# Shaping a minibinder against a Nif11 domain-containing protein

Our target was a Nif11 domain-containing protein from Halieaceae.

Target sequence: MVNTLLREIELRLDALFAQLAEGFDAPPAQRLRLEGLLEAAALLGIATQAELEAVLTERYCAAFSCSPAEDFGAQWQRLFPFPQIPAMQRRAPVVPSTSDDL

Starting binder sequence: GLKHYIIDEEEDYVIIIRRDRSGRLYAARVPKEEFDEHRDFFEPVENPEPDEFGGIQVRLKFEGASERERRRRERIVSFLIYKYWYYLQ

The two are predicted to dock like this:
């Protein structure tokens, strides 16, 4: 019950990584919604940035049998869809395109 | 499959355009320095279809690459598009 948001994040990471493992692109709306859930977890104090990175690493390894650092290098976080919001400023999520229907 | 991208270079940015299987367009405006880290992933498409954006049609190089390396290249490009995603007008 307390970790319902984290469980949803894990589910959506698994779905995203399964699509990528099959060679499909993920729609932008799916990725933006996942980023929003990650941002909410951080803003609400449900998970620290380090905990979100650990969850992402765990789900990535489960899907691809390697770590994000192995595939993308030591600064792999700059490519991943999790919050990179500066401490002083936040912006609203980008509005999805009009053709993005799921 | 045949994943084709359209590359259009500006002074400081590279525009990457991808059309998915449903016909939706995904575009990213990537800083040229960051795109250059991965430029060698791409090769020109032979006999490219005409395109409405005026760019160069390219595909990912898979010749000689392991399946793991091919999937890694696909993932990197997908995350670049995600990171620098913007709306086409």
């Amino acid at each position: 019950m307390v970790n319902t948001l984290l469980r949803e994040i894990e589910l959506r990471l698994d779905a995203l990584f399964a699509q990528l493992a099959e060679g499909f692109d993920a729609p932008p709306a799916q990725r933006l919604r996942l980023e929003g859930l990650l941002e909410a977890a951080a803003l609400l104090g449900i998970a620290t940035q380090a905990e979100l990175e650990a969850v992402l690493t765990e789900r990535y390894c489960a899907a691809f049998s390697c770590s994000p650092a192995e595939d993308f290098g030591a600064q792999w976080q700059r490519l991943f869809p999790f919050p990179q919001i500066p401490a002083m400023q936040r912006r609203a999520p980008v509005v999805p395109s009009t053709s993005d229907d799921l | 499959g045949l994943k084709h991208y359209i590359i259009d270079e500006e002074e400081d940015y590279v525009i990457i355009i991808r059309r998915d299987r449903s016909g939706r367009l995904y575009a990213a405006r990537v800083p040229k320095e960051e795109f250059d880290e991965h430029r060698d992933f791409f090769e020109p498409v032979e006999n490219p279809e005409p395109d409405e954006f005026g760019g160069i049609q390219v595909r990912l190089k898979f010749e000689g690459a392991s399946e793991r390396e091919r999937r890694r290249r696909e993932r990197i490009v997908s995350f670049l598009i995600y990171k620098y995603w913007y709306y086409l007008q």

Every structure and binding outcome here is a computed prediction, not a measurement.

## Around the rim of the interface

We began with E to I at position 34, in the binder's first helix, where the glutamate only grazed target R78 and L79. The variant was predicted to be on par with the starting design, which remained our reference, meaning the best design so far. The pose shifted, and isoleucine just brushed target R78. Presumably neither side chain engaged enough to matter.

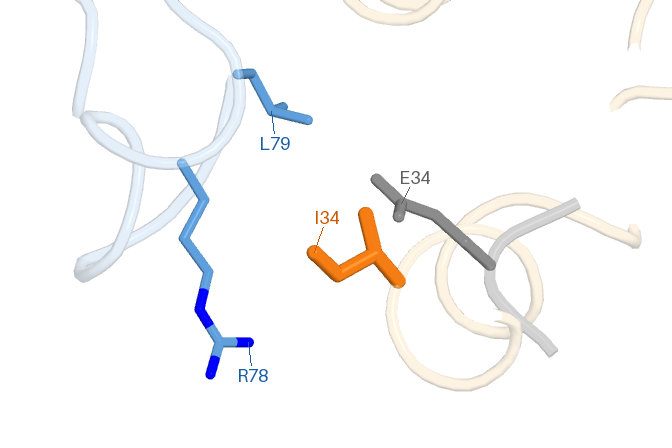
E to I at position 34 near target R78 and L79, with the old side chain gray, the new one orange and target residues blue. Here and below, any dashes link polar atoms that lie close in one sampled model; the text goes by what most predictions agree on, which may be fewer bonds.

Next came W to Y at position 85, a binder loop residue resting on target P28. When we examined predicted binding, the result was parity, and the reference stayed. Tyrosine lay against the same proline, so either ring could apparently supply that contact.

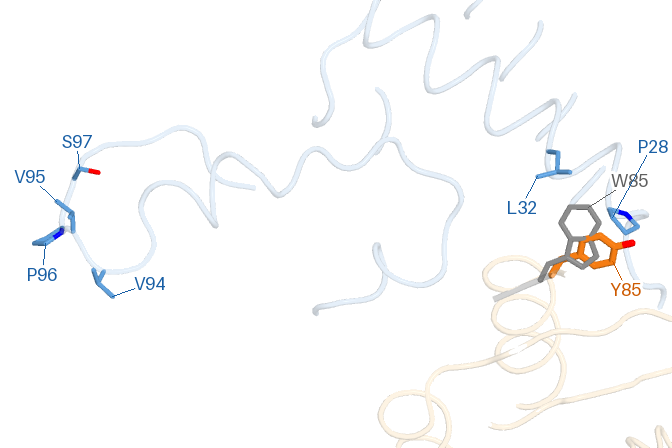
W to Y at position 85, with target P28, L32 and V94 through S97.

The third step was I to L at position 76, in the binder's second helix, where isoleucine leaned on target F72. In this variant the modelled interaction was strengthened, and it became the reference. The pose moved, and leucine reached target L79 as well as F72. Its different branching may have suited that particular pose.

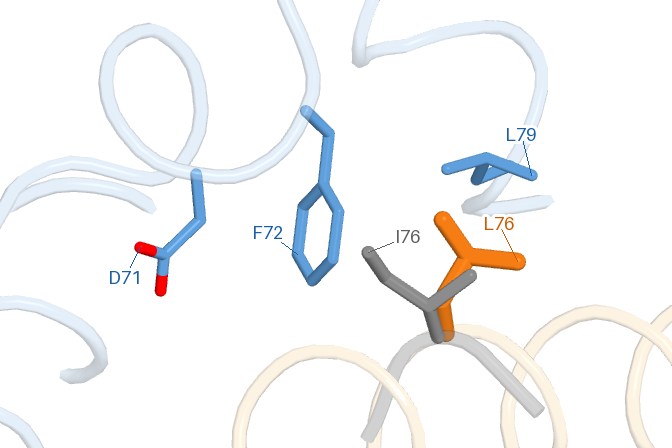
I to L at position 76, with target D71, F72 and L79.

Then came Y to N at position 26, on the binder's third strand, where tyrosine lay against target P28. With asparagine in place, predicted binding rose sharply, and we carried the mutation forward. The binder settled differently, with N26 touching and hydrogen-bonding to target D25. Binder D20 also met target F24 and bonded to the backbone of D25, despite bringing two negative charges close. Binder R68 lost its salt bridge to target D71, but a closer polar fit around the target's D25 loop plausibly outweighed that.

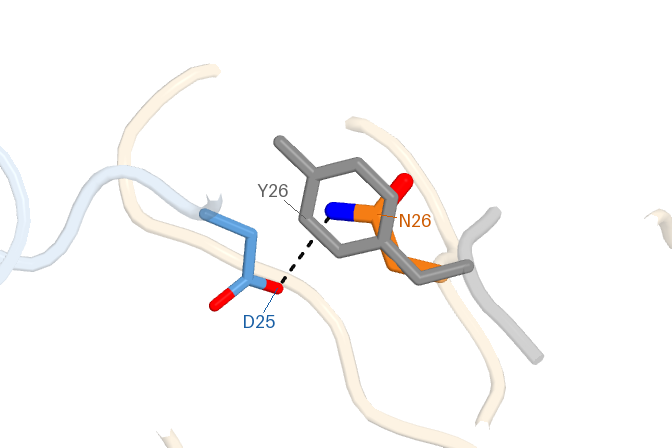
Y to N at position 26 beside target D25, with the old binder laid onto the new pose.

## The aromatic patch and the loop around target D25

The next mutation was F to Y at position 79, in the binder's second helix. The phenylalanine sat among target F17, L20, Y60, F72 and F80. As a result of the change, predicted affinity decreased, so F79 stayed. Tyrosine kept those neighbours in a shifted pose. The contacts alone don't explain the loss, though a hydroxyl can be costly to bury in such oily surroundings.

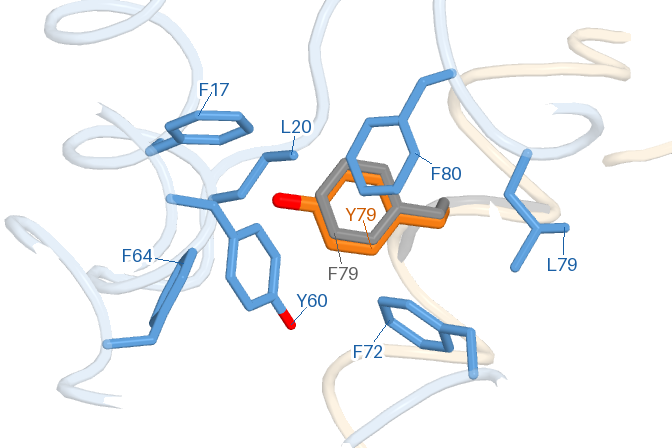
F to Y at position 79 among target residues including F17, L20, F72 and F80, with the old binder overlaid on the new pose.

On the binder's second strand we had D to L at position 20. The aspartate touched target F24 and D25 and hydrogen-bonded to the D25 backbone. This binder was predicted to be far looser than the reference and was set aside. Leucine only skimmed target D25 and S99, the pose moved, and binder R21 lost its bonds to the backbone of target E22 and G23. The aspartate's local network was probably worth more than relief from charge repulsion.

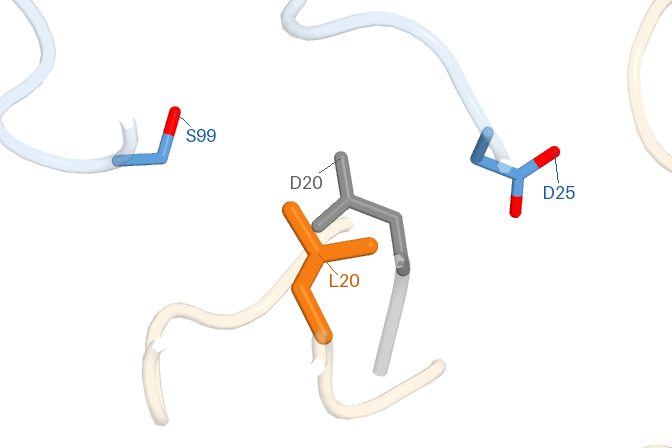
D to L at position 20 near target D25 and S99, with the old binder laid onto the new pose.

Back in the binder's second helix came R to V at position 75. Arginine formed a salt bridge with target D71, hydrogen-bonded to Y60 and rested on F64. For predicted binding, the result was a large loss, and R75 was retained. Valine found hydrophobic partners in target L20, F64 and F72, but the pose changed and binder D20 lost contacts with the target loop. The new packing apparently could not replace arginine's charge and reach.

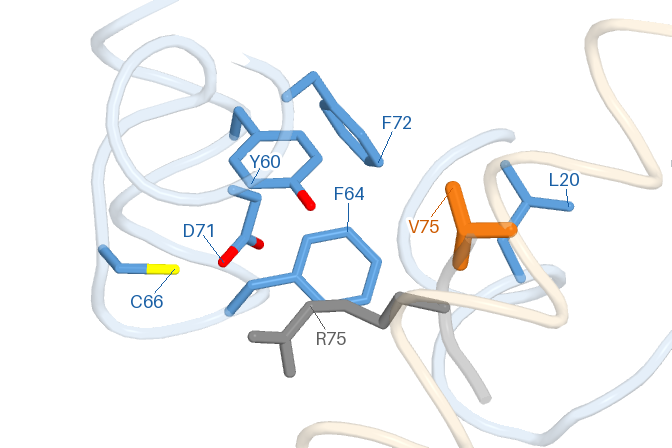
R to V at position 75, with target L20, Y60, F64, C66, D71 and F72.

The following step was R to Y at position 21, in a binder loop. The arginine touched target G23 and F24 and bonded to the backbone of E22 and G23. In this variant the computed interaction was weakened, leaving the reference unchanged. Tyrosine lay against target F24 and P27 without either hydrogen bond, which suggests that ring packing was a poor exchange for them.

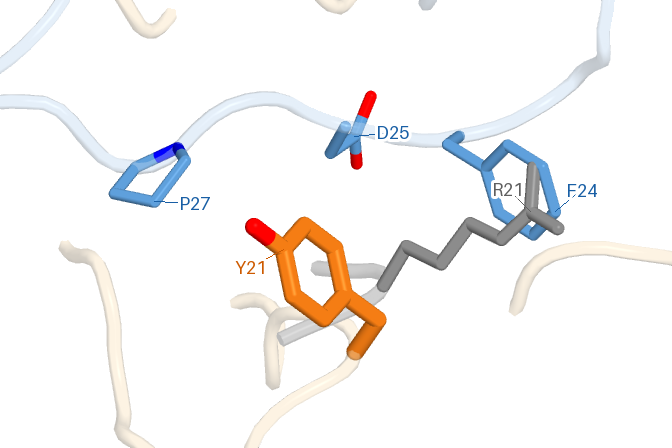
R to Y at position 21 near target F24, D25 and P27, with the old binder overlaid on the new pose.

Then we had I to Y at position 81, where the binder's second helix pressed against target D25. With tyrosine in place, predicted binding fell steeply, so isoleucine stayed. The ring found no lasting target contact, the pose shifted, and binder D20 lost its bond to the target loop. Perhaps the larger side chain did not fit the space.

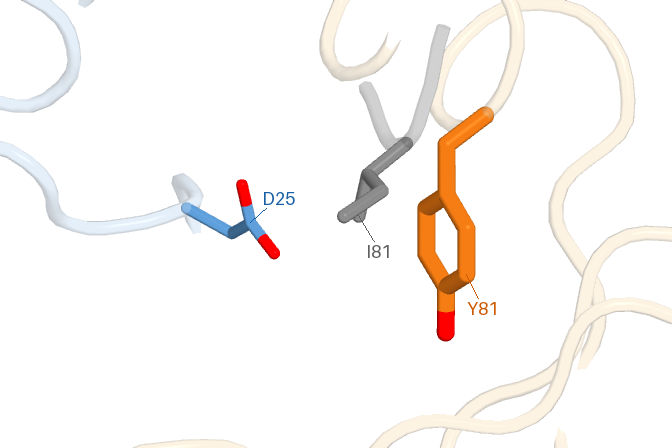
I to Y at position 81, with target D25.

## The target's P27 and P28 and their neighbours

The next step paired I to Y at position 56 with W to Y at position 85. Binder I56, on the fifth strand, had no stable target contact, while W85 by now covered target A26, P27 and P28. As a result of the pair, predicted affinity decreased, and neither was kept. Binder Y56 made no lasting contact either, and Y85 reached only target P28. The smaller footprint was a plausible cause, but this step could not separate the mutations.

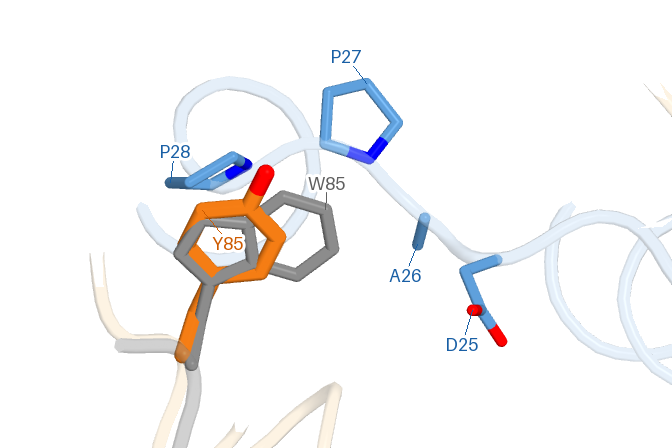
W to Y at position 85 in the paired variant, with target D25, A26, P27 and P28.

We then saw W to Y at position 85 alone, again replacing the ring that spanned target A26 through P28. The binder was predicted to be looser than the reference, so tryptophan stayed. Tyrosine once more touched only P28. Recall that this swap was neutral when tryptophan itself touched only that proline. The larger ring seemed to matter once the pose offered it more surface.

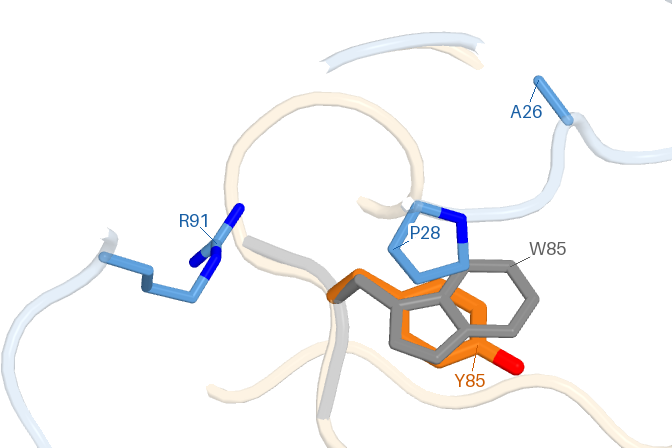
W to Y at position 85 near target A26, P28 and R91, with the old binder laid onto the new pose.

Next was D to S at position 20, replacing the binder aspartate that lay against target F24 and bonded to the D25 backbone. When we examined predicted binding, the result was a large loss relative to the reference, which we kept. Serine scarcely reached target D25. Since a small polar residue and a hydrophobic one both fared badly, aspartate's particular length and bonding geometry probably mattered.

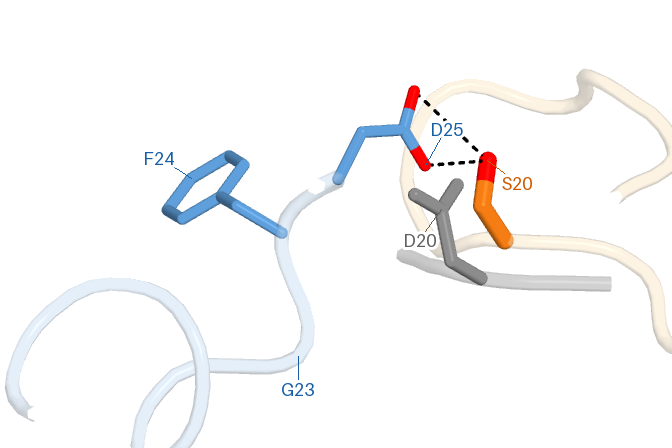
D to S at position 20, with target G23, F24 and D25.

After that came I to R at position 81, where the binder's isoleucine rested on target D25. In this variant the modelled interaction was greatly weakened, and the mutation was dropped. Arginine did form a salt bridge with D25, but the pose moved, and binder D20 and R21 both lost bonds to the target backbone. As with tyrosine, a larger residue here seemed to unseat the binder from the loop.

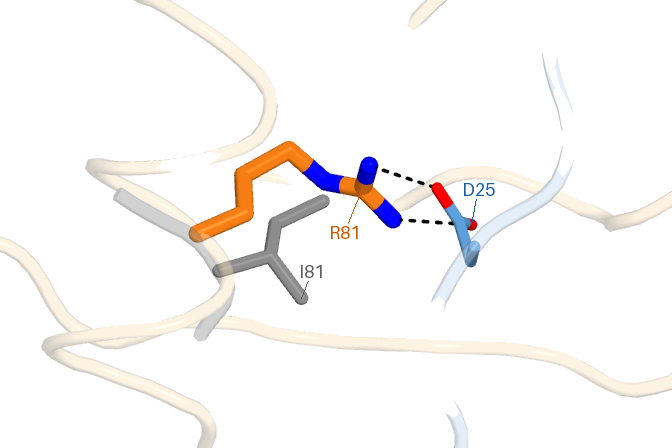
I to R at position 81 beside target D25, with the old binder overlaid on the new pose.

## Along the binder's second helix and second strand

We moved on to K to G at position 83, in the binder's second helix. Lysine lay along target R78 and L79 and hydrogen-bonded to the R78 backbone. With glycine in place, predicted binding fell a long way, so K83 remained. In the shifted pose, glycine merely brushed target R31. Losing the side chain probably removed an anchor, and glycine may also have loosened the helix.

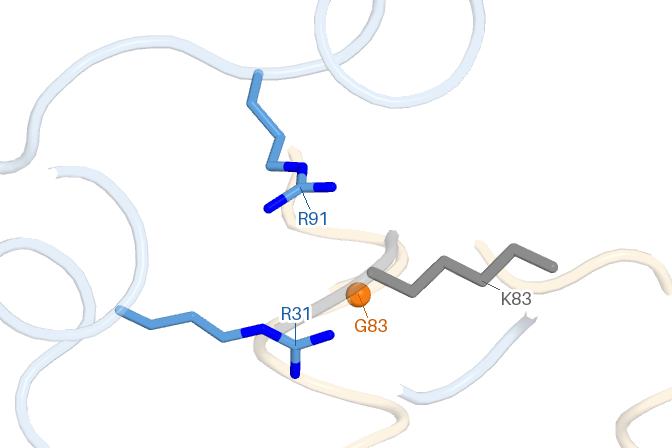
K to G at position 83, with target R31 and R91.

Two mutations in that helix came together next, L to I at position 76 and Y to L at position 82. Binder L76 now touched only target F72, while Y82 met target L16, A26, R31 and P81. As a result of the pair, predicted affinity increased, giving us a new reference. The restored isoleucine still touched F72. Binder L82 kept all its predecessor's partners except A26, along with a backbone hydrogen bond to R31. Elsewhere, binder E34 reached target L79 and binder K83 reached target F80, while binder R75 lost its bond to target Y60. The helix may have seated more snugly, but neither mutation can take the credit alone.

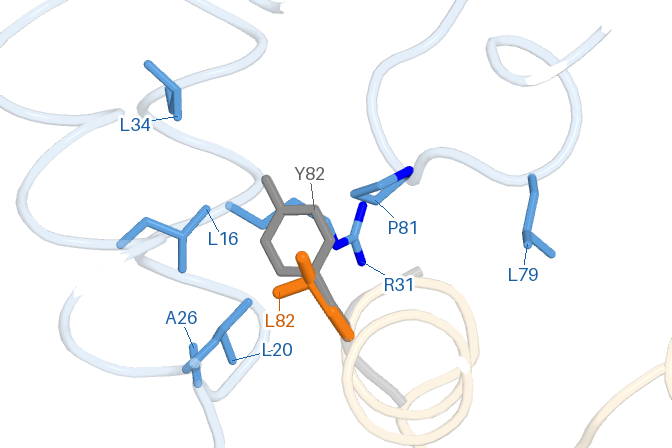
Y to L at position 82 among target residues including L16, A26, R31 and P81.

Another pair followed, F to M at position 79 and W to Y at position 85. Binder F79 nestled among target F17, L20, Y60, F64, F72, F80 and P81, and W85 covered target A26 through P28. The variant was predicted to be looser, and the reference stood. Methionine gained target L79 but lost L20, Y60, F64 and P81, while tyrosine kept only P28. Thinner packing at either site could account for the result.

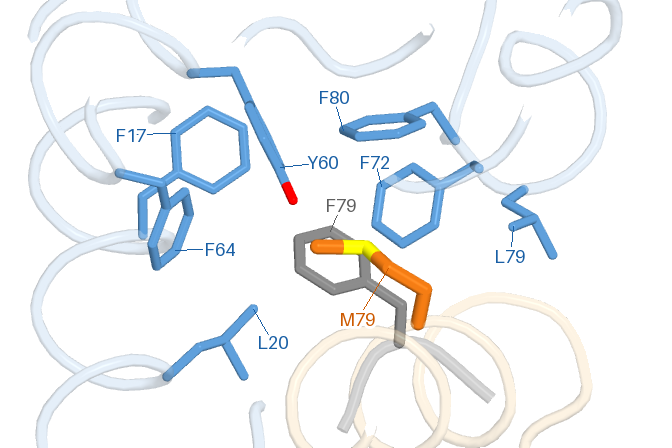
F to M at position 79 among target residues including F17, F72, L79 and F80.

On the binder's second strand came R to V at position 18, where arginine formed a salt bridge with target D25. For predicted binding, the result was a large loss, so R18 stayed. Valine hardly reached D25, and binder D20 lost its hold on the loop too. Arginine's positive charge may have helped the two aspartates tolerate each other.

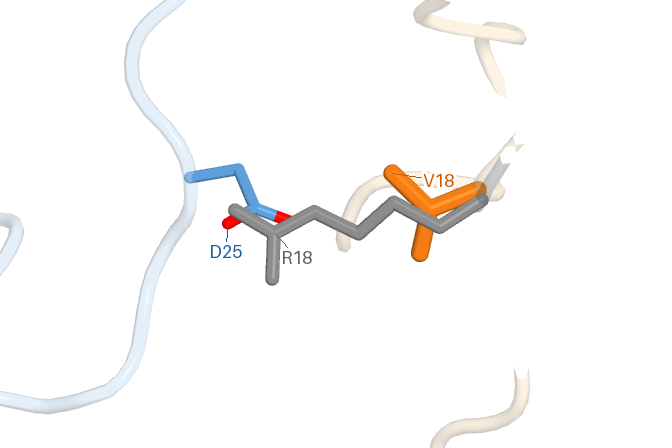
R to V at position 18 beside target D25, with the old binder laid onto the new pose.

Then came I to K at position 76, replacing the binder isoleucine that leaned on target F72. In this variant the modelled interaction was preserved, and the reference was unchanged. Lysine gave up that packing for a hydrogen bond to the backbone of target D71, and binder R72 gained a salt bridge with D71. Gains and losses apparently balanced.

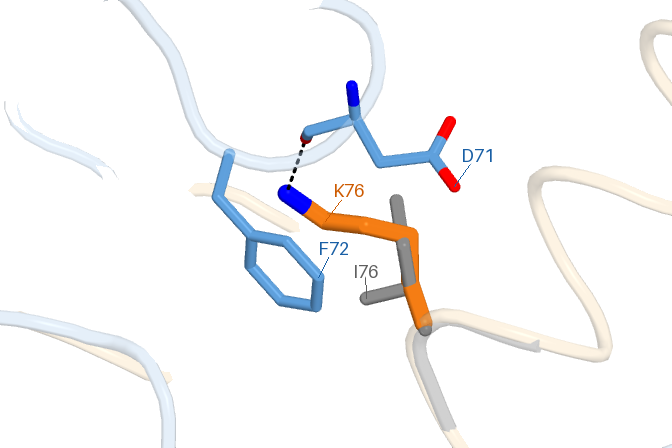
I to K at position 76 near target D71 and F72, with the old binder overlaid on the new pose.

## The interface as a whole

The best design overall carried Y to N at position 26 and Y to L at position 82, with position 76 back at isoleucine. It was predicted to bind far better than the start, and its modelled interface was a confident one.

Final binder sequence: GLKHYIIDEEEDYVIIIRRDRSGRLNAARVPKEEFDEHRDFFEPVENPEPDEFGGIQVRLKFEGASERERRRRERIVSFLILKYWYYLQ

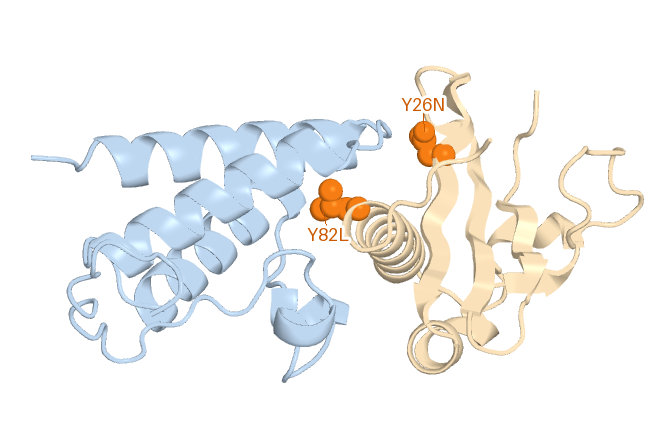
The final complex, with the target pale blue, the binder pale orange and side chains that differ from the start as orange spheres.

So what did this target want? Around its D25 loop, the predictions favored a precise polar network from the binder: a positive R18, a compact hydrogen-bonding N26, and D20 and R21 engaging the target backbone. Beside these, they favored a modest hydrophobic residue at position 81 and the broad ring of W85 across the target's prolines.

Along the binder's second helix, they favored F79 in the aromatic patch, with the long, positive R75 and K83 reaching target D71 and the R78 backbone, respectively. Leucine at position 82 did well alongside I76, and position 76 itself tolerated varied chemistry.

The predictions argued against shortening the binder's charged anchors, adding a hydroxyl at position 79, replacing D20 with leucine or serine, or enlarging position 81. There, even a new salt bridge came with weaker predicted binding when the hold on the target loop slipped.